# Refining a nanobody against a YbaB/EbfC family protein

The target was a YbaB/EbfC family DNA-binding protein from Cytophagaceae, and its sequence here may represent a single domain. The binding site lay mainly on helices near the two ends of the chain, with contributions from adjoining loops and a strand.

Target sequence: MQTQTIEGIKSQLENFRSNLIEEFQDANQRVKLKINGHFKIIELKVPDDLRTEEIERIVPELFTKAIESIGNRIRQKLEEMQTVPN

Starting nanobody (VHH) sequence: QVQLQESGGGLVQPGGSLRLSCAASGLTNDFYIMGWFRQAPGKEREFVAMILLGVGAKDYADSVKGRFTISRDNGKNTVYLQMDSLKPEDTAVYYCAAEDLLLSVLLGRRPHYSWGQGTQVTVSS

A model of the two together, with the target as the first chain:
Amino acid sequence: MQTQTIEGIKSQLENFRSNLIEEFQDANQRVKLKINGHFKIIELKVPDDLRTEEIERIVPELFTKAIESIGNRIRQKLEEMQTVPN
Amino acid sequence: QVQLQESGGGLVQPGGSLRLSCAASGLTNDFYIMGWFRQAPGKEREFVAMILLGVGAKDYADSVKGRFTISRDNGKNTVYLQMDSLKPEDTAVYYCAAEDLLLSVLLGRRPHYSWGQGTQVTVSS
């Protein structure tokens, strides 16, 4: 375990991203977004009784939240790989 | 924008030592890969040594293992290459290189190195 190769770390990150799937909802839990570690939308559910201006506000906010969350998960995975913490 | 400044090159006799430094500015996160490539006259640029900042993993070319040591300061701004037991075949221009590993992963892009201007190392009697 002492010395990891850089290529090994890149492989672990790719495996992590390939298996990462996350779900996100807006504050009122009406819109649901499922997205993977490659930032591909797997599912977007929007109720049919939302007004156009609500959709145009909520969906961009939810997508932004999801991108930031996935990015943070990848960063946290790298932080876990530190060979000598301190 | 990442900027890299090499120093420490020079003329040295076979068996001698040199220490190269690369000072980096403009790093935007803790997970850059930094290190060294070299290019001898009439040859293609070749990998020498790399270190993944934030993690500490290191890789070396087979031709320099046991003779060269890559390291960093605790501030993560400067990377060093200690070159011992130098041989005439180590003569080359040595280039510092840096890649933002975190950004490359997030964008899904192939690695792009930022490059220094190079420092000449000459090993000759």

Residues are numbered sequentially along each chain, without an antibody numbering scheme. All structures and changes in binding described here were computed predictions, and none was measured experimentally.

At the start, the nanobody's CDR1 loop placed F31 against target L78 and E79, and I33 against target I6. In CDR2, L52, A57 and D59 also gathered around target I6, while V55 touched target I9 and M81 and hydrogen-bonded through its backbone to T83. In CDR3, L101 met target K10, L102 met R75 and L78, V105 met L13 and R17, and L106 met F39 and I74.

Each design made replacements in the best nanobody so far, called the parent, and was compared with it.

## 1. A57M

A57M was predicted to bind far more weakly and was dropped. The small alanine had nestled against target Q4, T5 and I6, whereas the methionine design could not be placed reliably on the target. The longer side chain probably lacked room there.

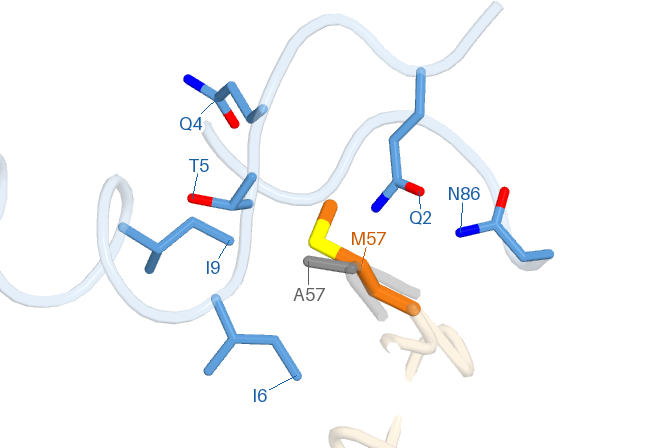
A57M is shown near target Q4, T5 and I6, with the old side chain gray, the new one orange and target residues blue. In every panel, a dashed line is a polar contact in that particular model; some don't hold up in repeat predictions, and the text doesn't count them.

## 2. I51P

With I51P, the modelled interaction got much weaker, so the parent stayed. Binder I51 had only grazed target I6, yet the design lost any dependable binding position. Proline restricts the backbone and lacks an amide hydrogen, so it may have distorted CDR2.

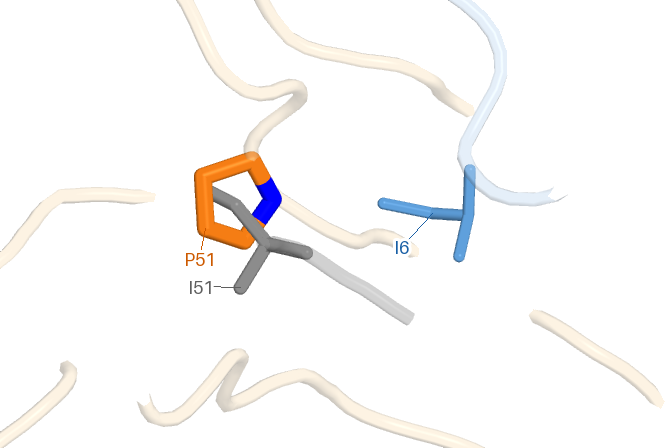
I51P is shown beside target I6.

## 3. V105Y

V105Y was expected to hurt binding and was not kept. Like valine, the tyrosine touched target L13 and R17 and made a backbone hydrogen bond to R17. It added a hydrogen bond to the backbone of target K10, and binder F31 gained contact with target Q82. These additions did not explain the loss, a reminder that extra contacts need not mean a better fit.

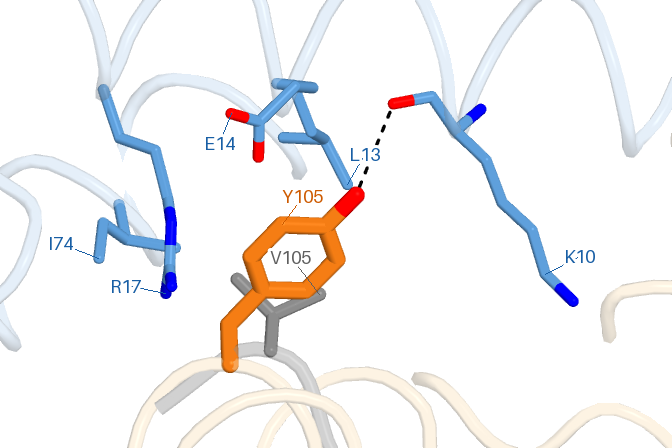
V105Y is shown among target K10, L13, E14 and R17.

## 4. D59N and P111L

Together, D59N and P111L left predicted binding about the same, and neither was carried forward. Binder N59 stayed against target I6 and added hydrogen bonds to the I6 backbone and to E7. In CDR3, P111 had brushed target K10, while leucine found no lasting partner. The new hydrogen bonds may simply have replaced bonds to water.

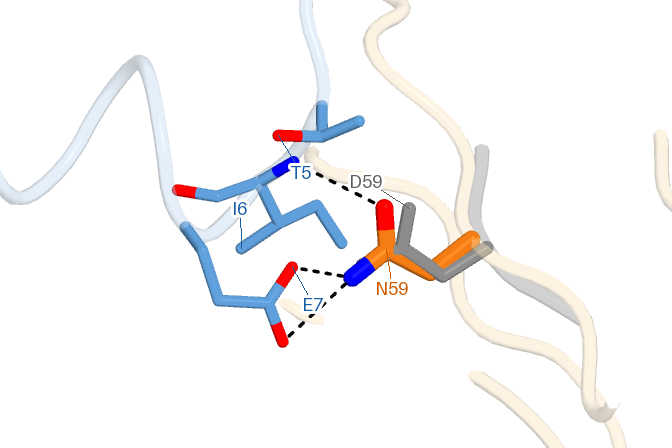
D59N is shown with target T5, I6 and E7.

## 5. F31I, I51D and L102R

The combination of F31I, I51D and L102R greatly weakened the modelled interaction and was discarded. No credible complex emerged. Binder F31 and L102 had both covered target L78, and L102 also lay against target R75, where an arginine might be repelled. I51D put a charge at a formerly hydrophobic position near target I6. Any of these changes could have contributed.

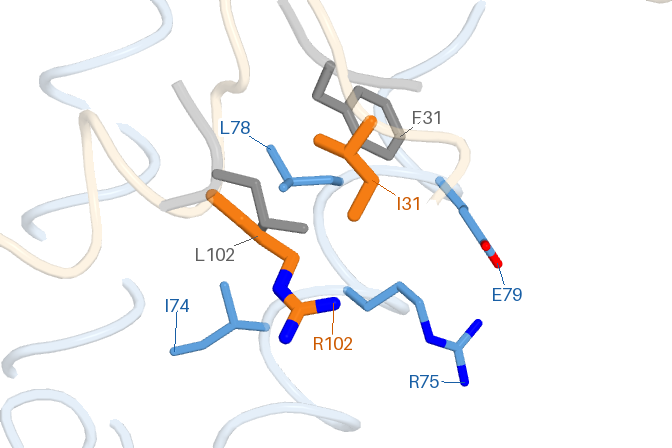
F31I and L102R are shown with target I74, R75, L78 and E79.

## 6. L101F

L101F was predicted to bind more tightly, and this design became the parent. Leucine at this CDR3 position had rested against target K10, while phenylalanine reached I9 and L13 as well. The broad aromatic ring probably covered the hydrophobic face of that helix more fully.

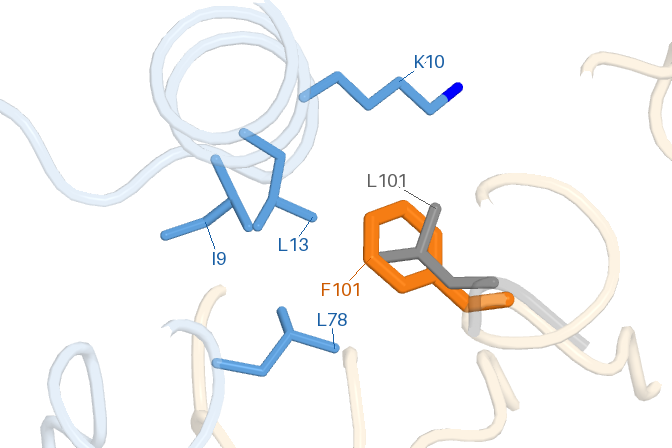
L101F is shown with target I9, K10, L13 and L78.

## 7. I51F

I51F made little difference to predicted binding, so isoleucine stayed. Both side chains made only glancing contact with target I6. Set beside the proline result, this suggested that position 51 tolerated extra bulk as long as the backbone was undisturbed.

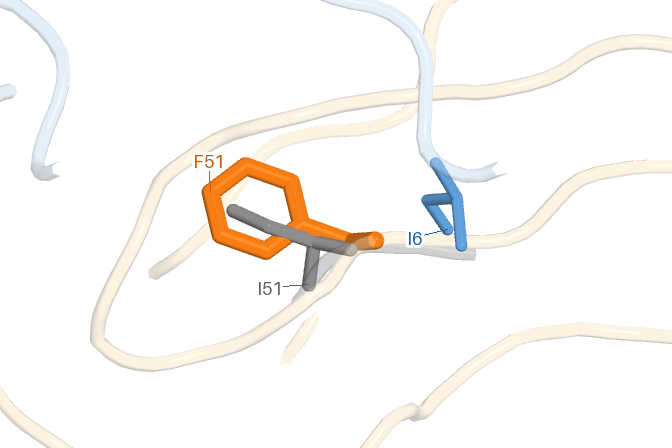
I51F is shown next to target I6.

## 8. E99D, L106N and H112D

The modelled interaction got stronger with E99D, L106N and H112D, and all three CDR3 replacements entered the parent. Binder N106 kept leucine's contact with target F39 but gave up I74, while binder L102 recovered its starting contact with target R75. Positions 99 and 112 had no persistent target contact before or after. A small polar residue may have suited position 106, but this design alone could not apportion the credit.

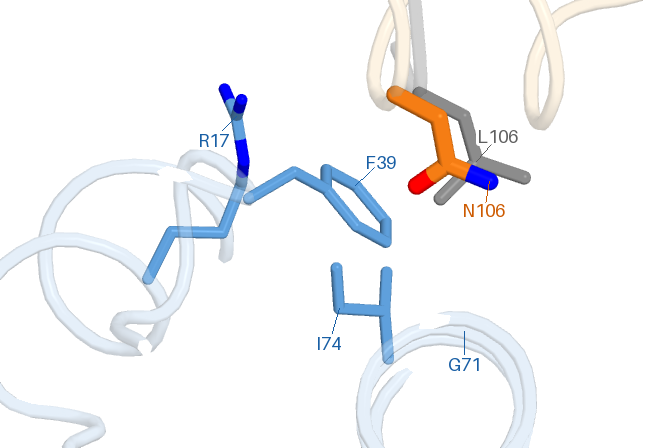
L106N is shown with target R17, F39, G71 and I74.

## 9. G54N and F101N

Pairing G54N with F101N was expected to hurt badly, and the parent was retained. The nanobody no longer settled convincingly on the target. Its F101 had lain against target I9, K10, L13 and L78, whereas G54 had only skimmed Q82. Putting a polar amide into that largely hydrophobic patch was a plausible cause, though the loss of glycine's flexibility could also have mattered.

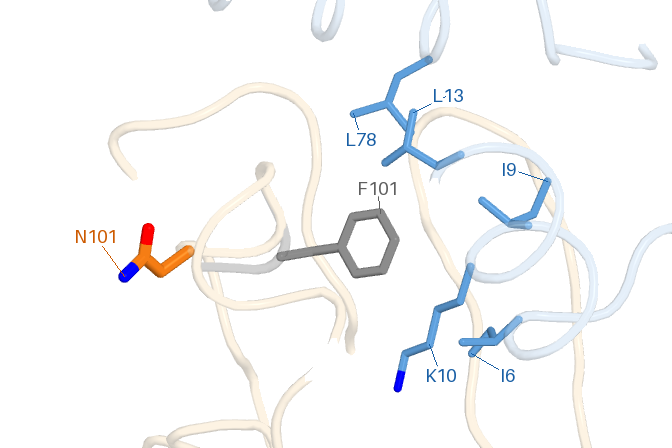
F101N is shown among target I6, I9, K10, L13 and L78.

## 10. L52T, G56S and F101V

A design carrying L52T, G56S and F101V was predicted to bind much more weakly and was set aside. Its position on the target was uncertain. Binder L52 had covered target I6 and I9, F101 had bridged the two helices, and G56 had lightly touched target T83. Shortening both hydrophobic side chains probably left surface uncovered, although no replacement was tested alone.

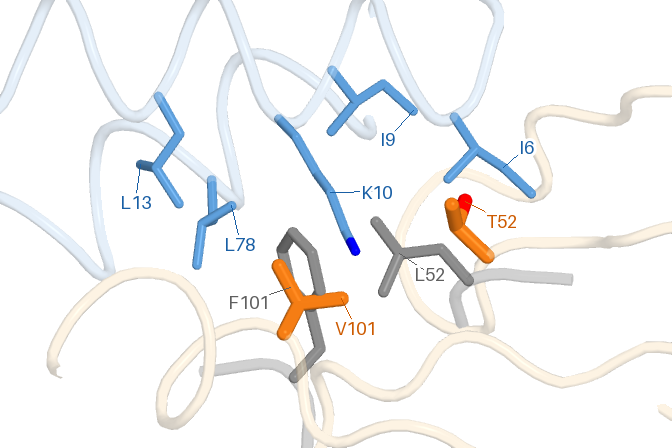
F101V and L52T are shown with target I6, I9, K10, L13 and L78.

## 11. G54Y

G54Y strengthened the modelled interaction and was carried forward. Where glycine had scarcely reached target Q82, tyrosine lay against E79 and Q82 and made a backbone hydrogen bond to Q82. Glutamate and glutamine have nonpolar carbons behind their polar tips, which likely gave this CDR2 ring a surface to rest on.

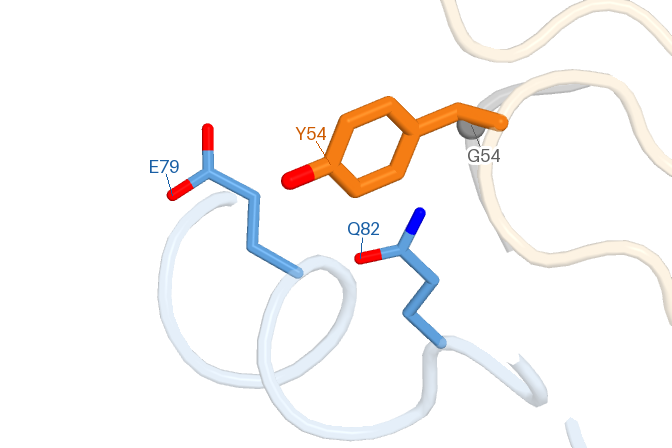
G54Y is shown with target E79 and Q82.

## 12. I33V

Predicted binding was essentially unchanged by I33V, which was not adopted. Valine preserved the contact with target I6, and binder D59 gained a hydrogen bond to the backbone of target E7. The slightly smaller branched side chain apparently did the same job.

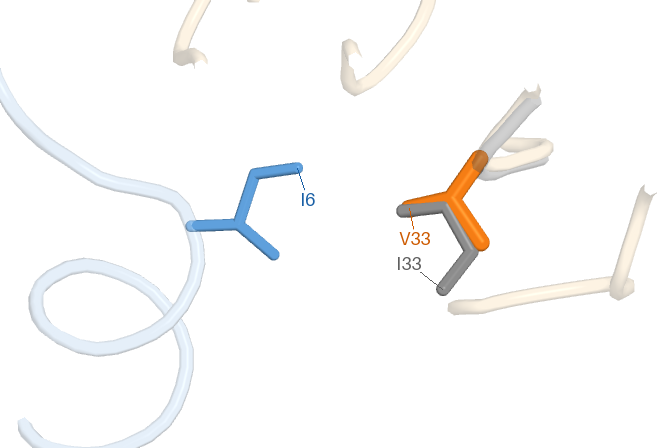
I33V is shown beside target I6.

## 13. F31D and L102Y

F31D with L102Y made the modelled interaction far weaker, and both were dropped. No trustworthy arrangement of the complex was found. In the parent, F31 had touched target R75, L78 and E79, and L102 had shared R75 and L78. Aspartate would remove hydrophobic cover and bring negative charge near E79, while tyrosine might crowd the helix. Either or both could have been responsible.

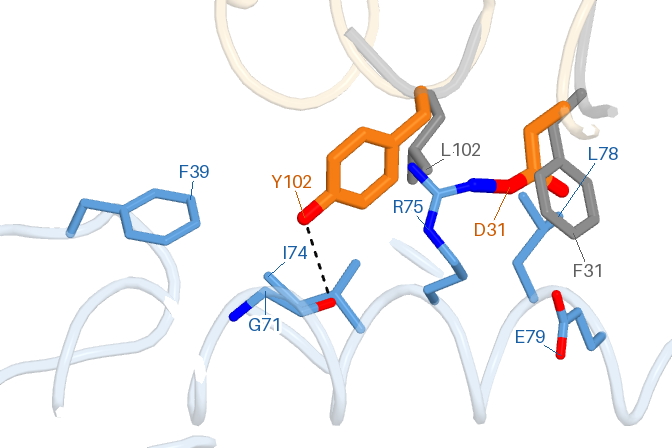
F31D and L102Y are shown with target I74, R75, L78 and E79.

## 14. N106L

Restoring leucine through N106L was expected to hurt, so asparagine remained. Leucine kept the contact with target F39 and regained I74, yet the extra hydrophobic contact did not pay off. This reversal isolated position 106 and supported the idea that L106N had contributed in design 8.

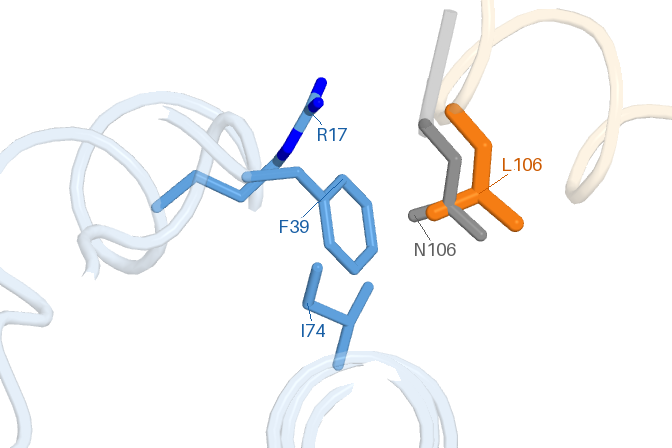
N106L is shown with target R17, F39 and I74.

## 15. K58R

With K58R, the modelled interaction held roughly steady, and the parent kept lysine. Both residues made only faint contact with target Q4, T5 and I6. Exchanging one long, positive side chain for another seemed to matter little at this edge of CDR2.

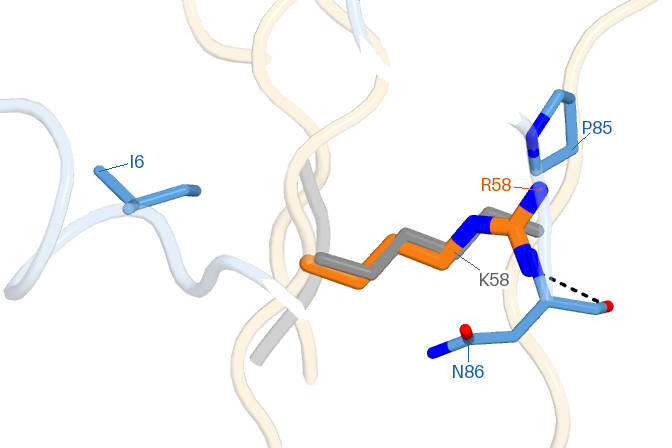
K58R is shown with target I6, P85 and N86.

## 16. N106W

N106W was predicted to bind more weakly and was rejected. Tryptophan reached beyond target F39 to I67 and G71, but binder L102 lost its packing against target R75, as did V105 against R17. The large ring may have displaced its CDR3 neighbours. Both leucine and tryptophan had now fared worse than asparagine, suggesting a preference for a compact polar residue.

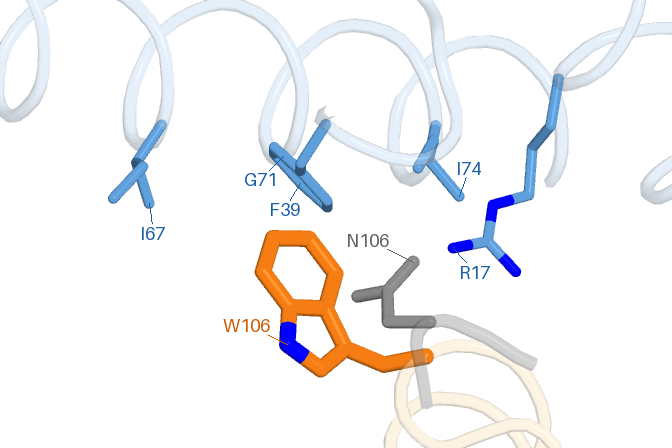
N106W is shown among target R17, F39, I67, G71 and I74.

## 17. I51Y and G108D

I51Y together with G108D was expected to help, and the pair joined the parent. Binder G108 had lacked a stable target contact, while aspartate formed a salt bridge with target R17 and a hydrogen bond to H38, despite lying near the like charge of E14. Binder Y51 kept a marginal contact with target I6 and also brushed V84. The new polar contacts offered a plausible explanation, but neither replacement was tested separately.

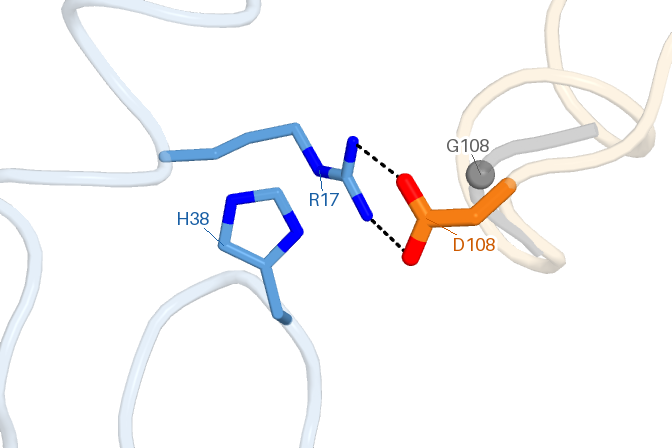
G108D is shown with target R17 and H38.

## 18. L52F, V55L and D59L

Predicted binding fell sharply with L52F, V55L and D59L, so none was kept. The design could not be positioned with any certainty. In the parent, L52 had fitted against target I6 and I9, and V55 against I9, L78 and M81, with its backbone bonded to T83. Larger residues may have overfilled this region. Leucine at 59 also lacked the polar side chain of D59, which had hydrogen-bonded to the backbone of target I6.

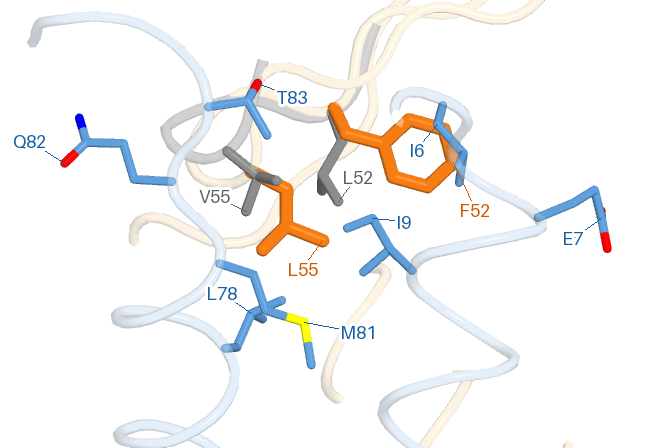
V55L and L52F are shown laid onto the earlier design's pose, with target I6, I9, L78, M81 and T83.

## 19. F31M, Y54G and K58R

The modelled interaction got much weaker with F31M, Y54G and K58R, and the parent stood. Binder M31 still touched target L78 and E79, and R58 kept the backbone hydrogen bond to target Q4 that lysine made in this parent. G54 made a backbone hydrogen bond to target Q82 but lost tyrosine's packing against E79 and Q82. Binder D59 gained a hydrogen bond to the backbone of target E7. Designs 11 and 15 pointed toward the missing tyrosine more than K58R, although losing the F31 ring may have added to the cost.

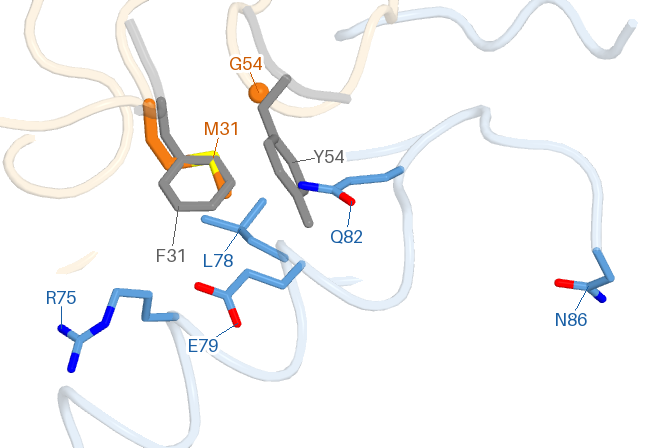
F31M and Y54G are shown with target R75, L78, E79 and Q82.

## The final design

The best overall was design 17, which was predicted to bind far more tightly than the starting nanobody and had a confidently modelled interface. It carried I51Y, G54Y, E99D, L101F, L106N, G108D and H112D.

Final sequence: QVQLQESGGGLVQPGGSLRLSCAASGLTNDFYIMGWFRQAPGKEREFVAMYLLYVGAKDYADSVKGRFTISRDNGKNTVYLQMDSLKPEDTAVYYCAADDFLLSVNLDRRPDYSWGQGTQVTVSS

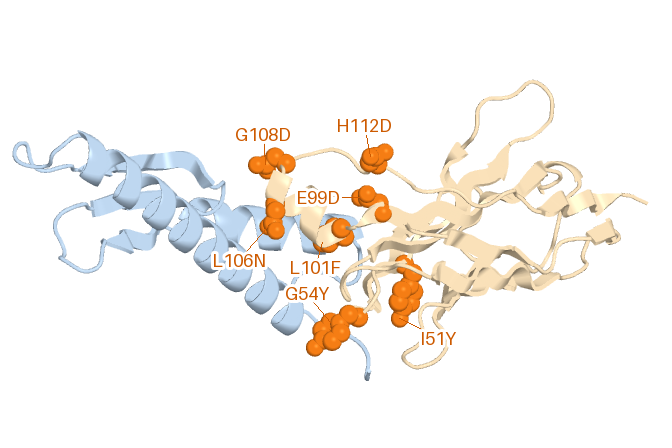
The whole final complex is shown with the target pale blue, the binder pale orange and side chains that differ from the start as orange spheres.

## What this target wanted from a binder

The predictions favored hydrophobic cover over target I6, I9, L13 and L78. Binder F101 bridged the helices, I33, M50 and L52 surrounded target I6, V105 lay against L13, and F31 and L102 covered the stretch from R75 to E79. The clearest individual gains came from aromatic rings, with phenylalanine at 101 and tyrosine at 54.

Around that core, the favored design kept A57 and V55 compact and held CDR2 to target Q4, I6 and T83 through hydrogen bonds. In CDR3, asparagine was preferred at 106, beside target F39. Aspartate at 108 paired with target R17 and H38, though its predicted benefit was seen only alongside I51Y.

The predictions argued against proline at 51, methionine at 57, tyrosine at 105, and leucine or tryptophan at 106. Evidence from combined replacements also cautioned against shrinking F101, placing charge at 31 or 102, or enlarging L52 and V55 together. Added bulk helped only at particular positions, and a side chain that touched more of the target did not reliably improve predicted binding.